Side chains at the interface of a minibinder and a DUF6124 family protein

Target, a DUF6124 family protein from Pseudomonas: MLKITPDPPPSRIITHTAEKAFGPLDSNNRPLFTVREGIPVEDALVQVAMLLDCADAIGWAAAEHLELNDKALALTIIQNVGSARALIEALLDSVRA

Starting minibinder, 86 residues: GILEDLEEALQHNRDLRVEREEFLEDLKKEVAGDPAFSAQVRDLAAQKEAQFEQDEEALLDLIEKYENGEIPEDRVRFILKLFQGR

Folding the sequences together gives this model.
């Protein structure tokens, strides 16, 4: 069987998910959940973006109810979530181009 | 229809922007005597402004492409899904 020429080292193409077990352990000491193999990368990135947007909304709601010192902690979380979202959006732009 | 959903998402993004801007402006006044906290609020405000501007541009671009027939409806629905969950 002929081997296809390997791609150049700095260029990796991510098209679909690998299988990845995660979450709390079940009664057999195995992760309860898994990311299925073969999910298109755009679908996975959209799901991450939606989770980050949910976390952002929760962060703002928490900040509204926290005393001033604790607001700074909530704002830090919001800022980090926003940075992660910006990275996901950049990847989505690349996939959608 | 889909254009109405796109316009609703755009309006929601604009409404949310105003809400966040008002919260951060009020907070700036409250923390004016604390230089570190003031810097944090300023930095977050700039980050959110950029994010809302980018989201508005994305929605306006999607609306334009849809109206010009440049993108299939199911593709518009897939992209719009992100904005409808906010």
């Amino acid at each position: 069987m002929l081997k296809i020429t390997p791609d150049p080292p700095p260029s990796r193409i991510i098209t679909h998910t690998a299988e990845k077990a995660f979450g709390p352990l079940d009664s057999n000491n195995r992760p309860l959940f898994t990311v299925r193999e073969g999910i298109p990368v755009e679908d996975a990135l959209v799901q991450v973006a939606m989770l980050l947007d949910c976390a952002d909304a929760i962060g703002w709601a928490a900040a509204e109810h926290l005393e001033l010192n604790d607001k700074a902690l909530a704002l830090t979380i919001i800022q980090n979530v926003g940075s992660a979202r910006a990275l996901i959006e950049a990847l989505l732009d690349s996939v959608r181009a | 229809g889909i254009l109405e959903d796109l316009e609703e998402a755009l309006q929601h993004n604009r409404d949310l922007r105003v809400e966040r801007e008002e919260f951060l402006e009020d907070l700036k006044k409250e923390v004016a005597g604390d230089p570190a906290f003031s810097a944090q609020v300023r930095d977050l405000a700039a980050q959110k402004e950029a994010q809302f501007e980018q989201d508005e541009e994305a929605l306006l671009d999607l609306i334009e492409k849809y109206e010009n027939g440049e993108i299939p409806e199911d593709r518009v629905r897939f992209i719009l899904k992100l904005f409808q969950g906010r």

The target's site is helical, with nonpolar residues such as V46, M50, W60, L68 and L75 among charged ones such as E42, D53, D56 and R85. The binder meets it with three helices and a terminal loop. All structures and binding outcomes here are computed, not measured. Each variant is made from and compared with the current lead, initially the starting design, and mutations are always in the binder.

What does I79→L + K81→Q do? Both lie in helix 3, I79 against target R96 and K81 against target M50.

Result: The modelled interface improves, and this becomes the current lead. L79 only grazes target E42 and R96, while Q81 meets target V46 as well as M50. Binder L82 shifts onto target V46 and L92 and forms a backbone hydrogen bond to target R85. This repacking may explain the gain.

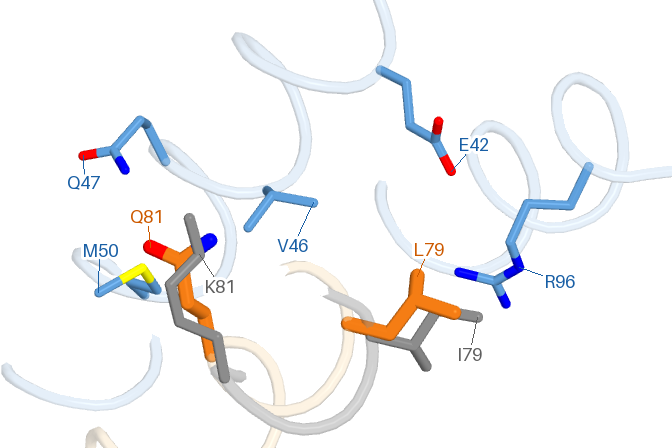
I79→L + K81→Q near target V46, M50 and R96, with old side chains gray, new ones orange and target residues blue. Here and below, any dashes link polar atoms that lie close in one sampled model; the description keeps to bonds found in a majority of the models.

How does R20→W + F23→N + R75→Y fare? In helix 1, R20 touches target W60, and F23 covers target W60, A63 and E64. R75 in helix 3 forms a salt bridge with target E42.

Result: The variant scores far below the current lead and finds no reliable placement. Losing both an aromatic contact and a charge pair is a plausible cause.

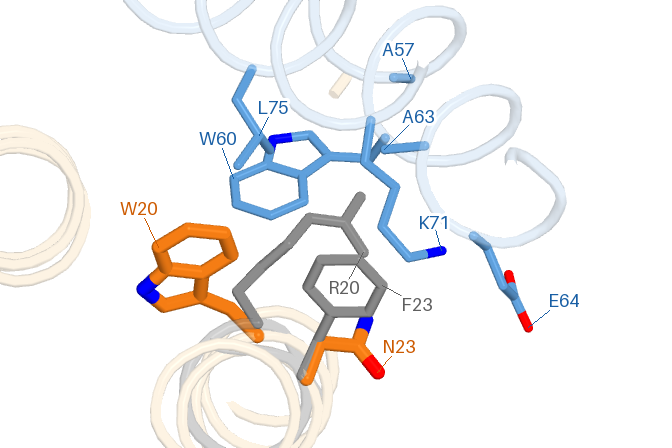
R20→W + F23→N laid onto the earlier design's pose, near target W60, A63 and E64.

What follows from V76→T + F78→N in helix 3? V76 has no lasting contact, while F78 rests against target E42, D43 and V46.

Result: This is expected to be a weaker binder. T76 stays clear of the target, and N78 merely brushes target E42. A small amide probably cannot cover the surface that the ring did.

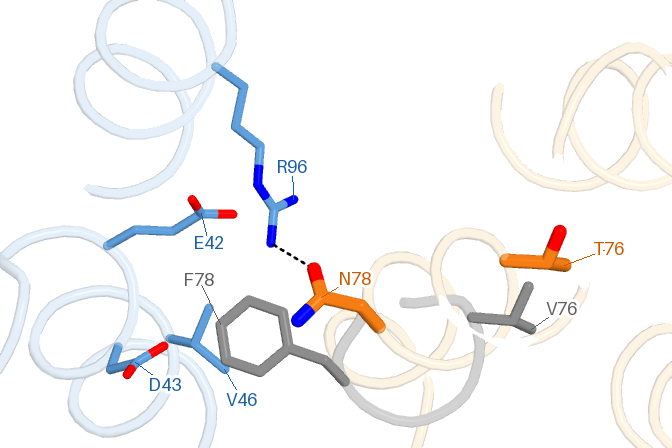
V76→T + F78→N near target E42, D43 and V46.

What about R20→S + F37→M + K48→N? R20 touches target W60. In helix 2, F37 contacts target L68 and A72, and K48 lies along target W60 while pairing with target D56.

Result: The model makes binding far less likely and cannot settle on a pose. Shortening both long side chains beside target W60 may uncover its ring, though F37→M could also contribute.

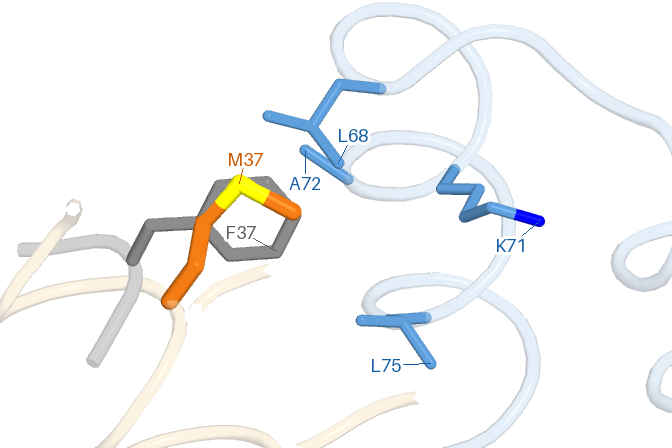
F37→M near target L68, K71, A72 and L75.

What happens with H12→W + E49→A + F83→Y? These sit in helices 1, 2 and 3 respectively, and none consistently touches the target.

Result: The change is predicted to strengthen binding, and all three mutations are carried forward. The new residues also stay off the target. Binder V31 picks up target L68, while binder L44 leaves target W60. The contacts do not explain the gain, which might arise within the binder's own fold.

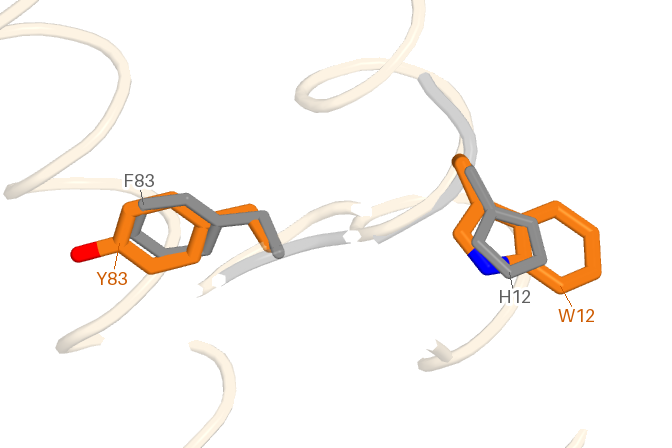
H12→W + F83→Y, with no target residue close enough to be drawn.

How does F78→N + L82→V compare? F78 covers target E42, D43 and V46. L82, also in helix 3, touches target V46 and L92, and its backbone bonds to target R85.

Result: The modelled interface deteriorates. N78 hydrogen-bonds to target D43, and V82 touches target V46 and A49 but loses L92 and R85. The new polar bond apparently cannot repay the lost packing.

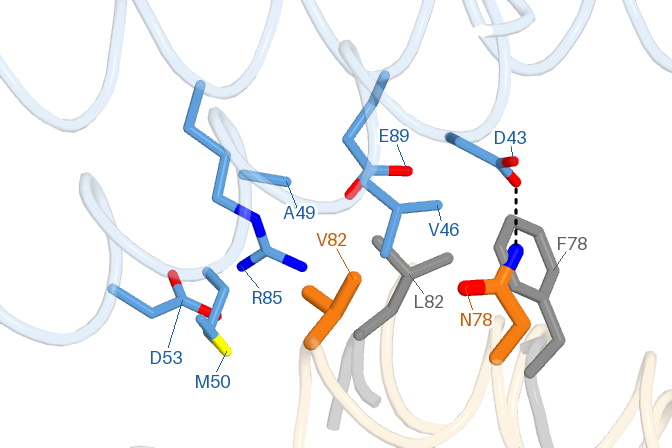
F78→N + L82→V near target D43, V46, A49 and R85.

What is the effect of K65→E + L82→V + R86→K? K65 in helix 2 is off the interface, L82 spans target V46 and L92, and R86 in the terminal loop forms a salt bridge with target D53.

Result: The variant scores below the current lead. E65 makes no contact, V82 keeps only target V46, and K86 hardly reaches target D53. Positive charge alone may not replace arginine's longer reach and broad guanidinium group.

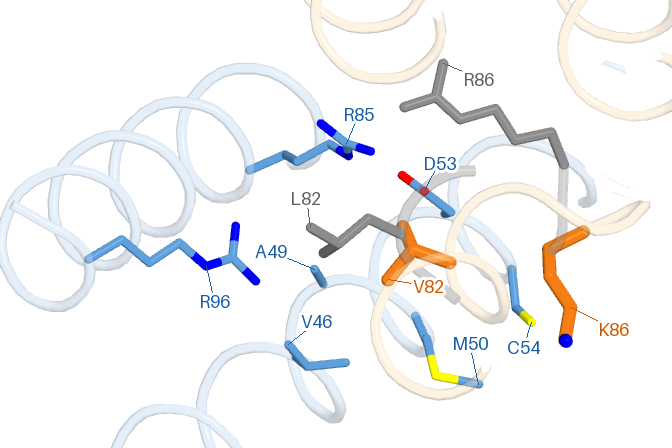
L82→V + R86→K near target V46, D53 and R85.

What does L82→F + R86→I do? The leucine contacts target V46, L92 and R85, and the arginine pairs with target D53.

Result: A much weaker binder is expected. F82 leaves target V46 and lies against A49, R85, E89 and L92, while I86 touches target C54. A bulky ring beside charged residues, together with the lost salt bridge, probably outweighs the added contacts.

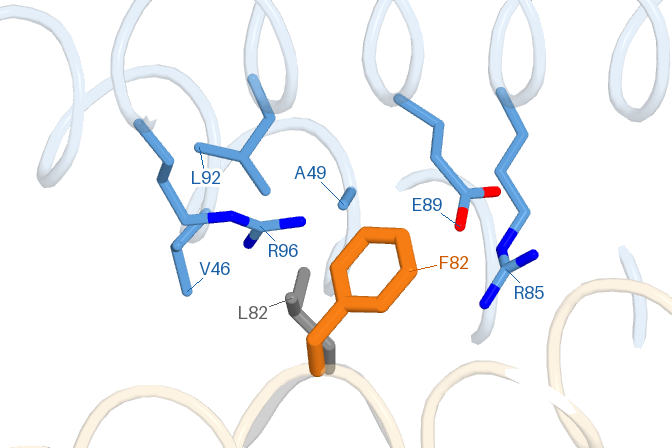
L82→F near target V46, A49, R85, E89 and L92.

How does I2→V + F78→N + L82→V fare? I2 in helix 1 makes no regular contact, while F78 and L82 flank target V46.

Result: By the model, it is less likely to bind. V2 stays away, N78 again bonds to target D43, and V82 touches only target A49. Neither shortened side chain now covers target V46, the likely cost.

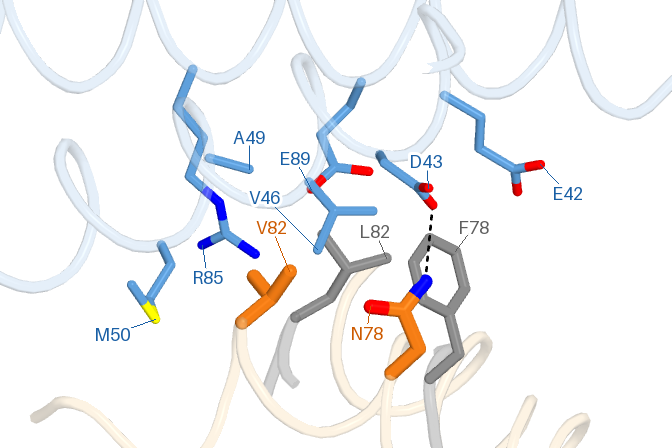
F78→N + L82→V near target D43, V46 and A49.

What comes of E30→F + L44→V + F78→Y? E30 in helix 1 touches target L68, L44 in helix 2 nestles among target L75, I78 and Q79, and F78 covers target E42, D43 and V46.

Result: The variant scores far below the current lead, with no dependable pose. Valine may be too short for the hydrophobic patch at position 44, but either new ring could share the blame.

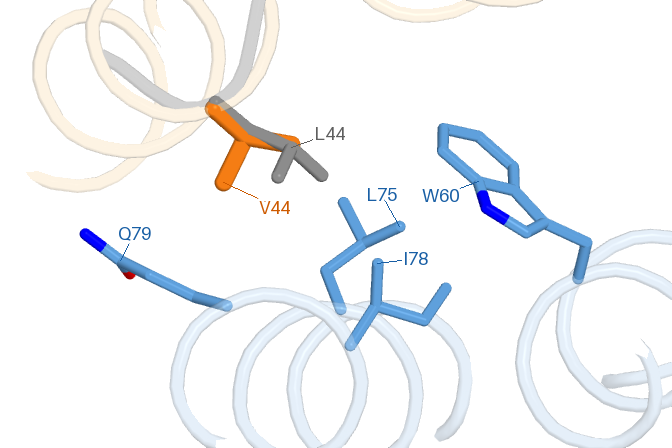
L44→V laid onto the earlier design's pose, near target L75, I78 and Q79.

What about R20→W + L82→F + R86→L? The original residues contact target W60, target V46 and L92, and target D53, respectively.

Result: This is predicted to weaken binding sharply. W20 touches target W60 and I78, but binder L24 loses W60. F82 again moves toward target R85 and E89, and L86 meets target C54. The resemblance to L82→F + R86→I suggests that the trouble lies at least partly at those positions.

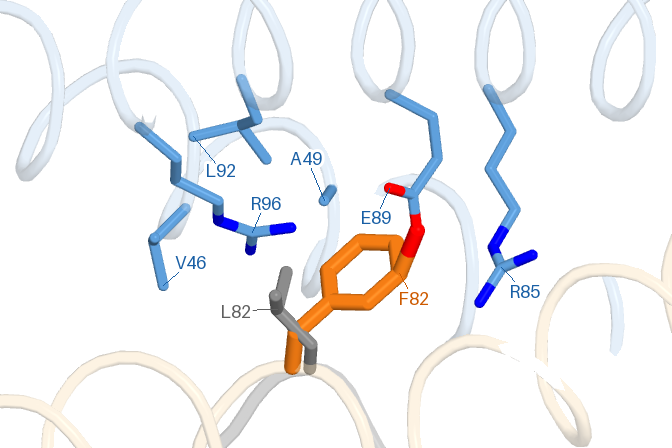
L82→F near target A49, R85, E89 and L92.

How does L24→A + L82→M compare? L24 in helix 1 leans on target W60, and L82 lies between target V46 and L92.

Result: The modelled interface deteriorates. A24 no longer reaches the target. M82 keeps target V46 and L92 but lacks the backbone bond to R85. Either loss could be responsible.

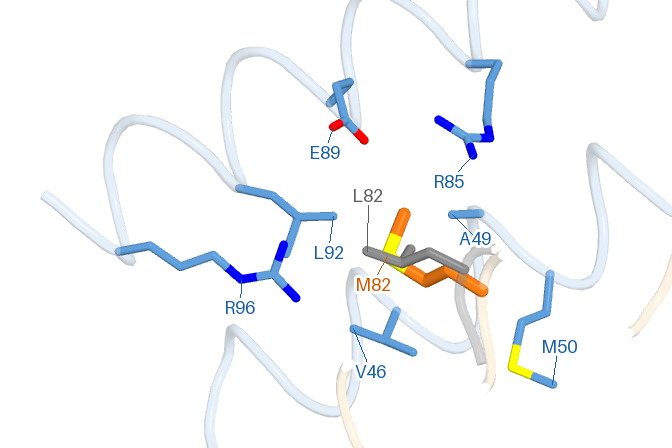
L82→M near target V46, R85 and L92.

What happens with F23→E + L27→Q in helix 1? F23 covers target W60, A63 and E64, while L27 lightly touches target L68, K71 and L75.

Result: Binding becomes far less likely, by the model. E23 retains only target W60, and Q27 contacts target K71 and L75. Polar groups probably suit this largely nonpolar stretch poorly, and E23 also brings negative charge toward target E64.

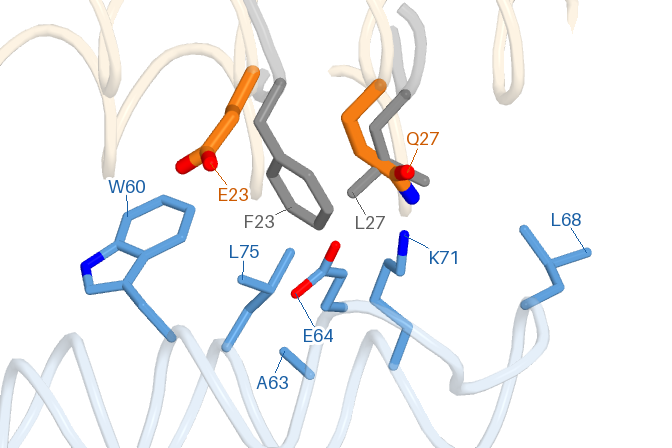
F23→E + L27→Q near target W60, E64, K71 and L75.

What follows from F78→L + R86→F? F78 rests against target E42, D43 and V46, and R86 pairs with target D53.

Result: The variant is expected to be a weaker binder. L78 keeps the same partners, while F86 moves to target C54 and A57. The lost salt bridge is the likelier cause, though leucine also offers less surface than phenylalanine.

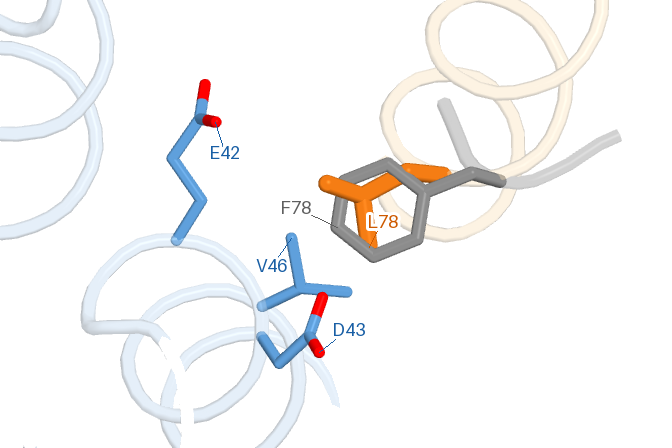
F78→L near target E42, D43 and V46.

What does F23→V + F37→L do? F23 spans target W60, A63 and E64, and F37 spans target L68, K71 and A72.

Result: It scores below the current lead. V23 keeps only target W60, and L37 only target L68. Both remain hydrophobic, so side-chain size seems to matter too.

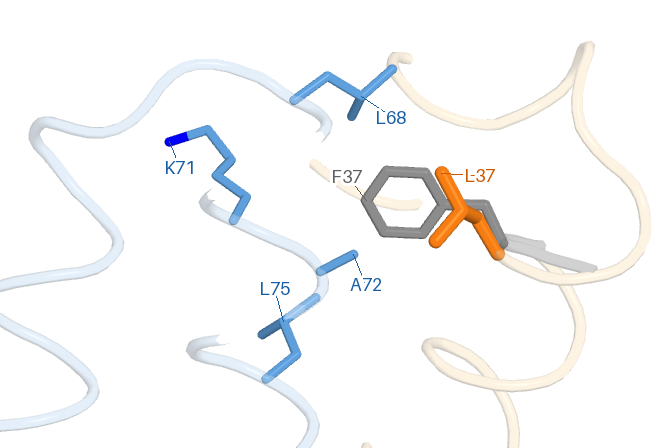
F37→L near target L68, K71 and A72.

How does Q54→S + Q81→K + G85→P fare? Q54 in helix 2 grazes target E89, Q81 touches target V46 and M50, and G85 in the loop skims target D53 and C54.

Result: Predicted binding is about the same, and the current lead stays. S54 and K81 keep their predecessors' contacts, while P85 loses touch with the target. Position 81 seems to accept either long side chain.

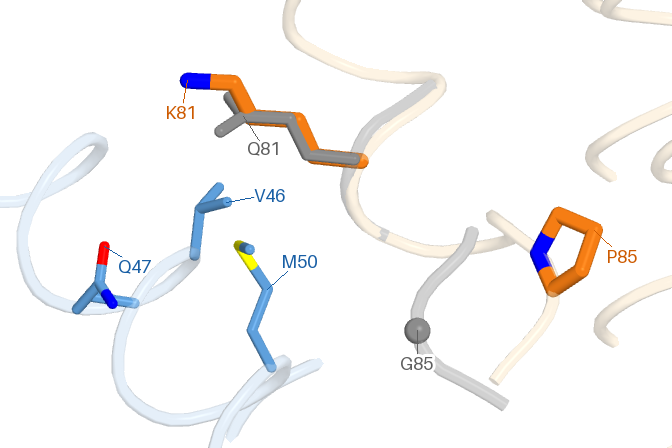
Q81→K + G85→P near target V46, Q47 and M50.

What is the effect of Q47→I + L79→I + L82→K? Q47 in helix 2 hydrogen-bonds to target S83 and the backbone of target Q79. L79 brushes target E42 and R96, and L82 contacts target V46, L92 and R85.

Result: The modelled interface deteriorates badly. I47 touches target Q79 without hydrogen bonding, and I79 grazes target R96. K82 meets target A49 and M50 and pairs with E89, but sits near the positive target R85. Binder R86 also loses its bridge to target D53. The lost polar bonds and displaced packing probably outweigh the new charge pair.

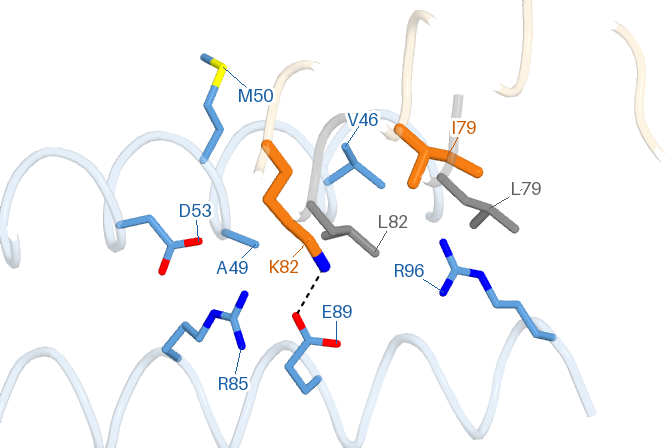
L79→I + L82→K near target A49, M50, R85 and E89.

What comes of F37→A + F78→V? F37 covers target L68, K71 and A72, and F78 covers target E42, D43 and V46.

Result: The pair is predicted to weaken binding greatly. A37 loses contact, and V78 only skims target E42 and V46. Removing both rings probably loosens opposite ends of the interface.

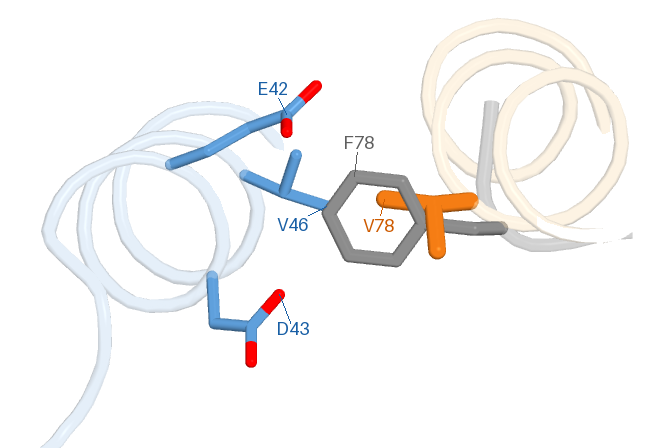
F78→V near target E42, D43 and V46.

The best design overall carries H12→W + E49→A + I79→L + K81→Q + F83→Y. It scores above the starting design, and its predicted interface is confident.

Final sequence: GILEDLEEALQWNRDLRVEREEFLEDLKKEVAGDPAFSAQVRDLAAQKAAQFEQDEEALLDLIEKYENGEIPEDRVRFLLQLYQGR

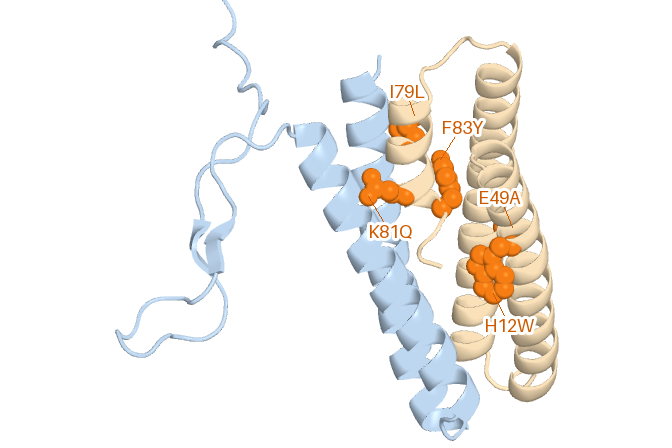
The whole final complex, with the target pale blue, the binder pale orange and side chains that differ from the start as orange spheres.

Because the mutations come in groups, each position's role is an inference. The predictions favor large nonpolar side chains across the site: binder F23 and L24 at target W60, F37 at target L68 and A72, L44 at target L75 and I78, and F78 at target V46. At binder position 82 they favor leucine, spanning target V46 and L92, over shorter, bulkier, more flexible or charged replacements.

They also favor keeping the long polar side chains: binder R20 beside target W60, Q47 bonded to target Q79 and S83, and K48, R75 and R86 paired with target D56, E42 and D53, respectively. Binder positions 54, 81 and 85 appear more tolerant. What the model disfavors is shrinking the aromatic anchors, putting polar groups on the nonpolar patches, and trading established packing or salt bridges for new contacts nearby.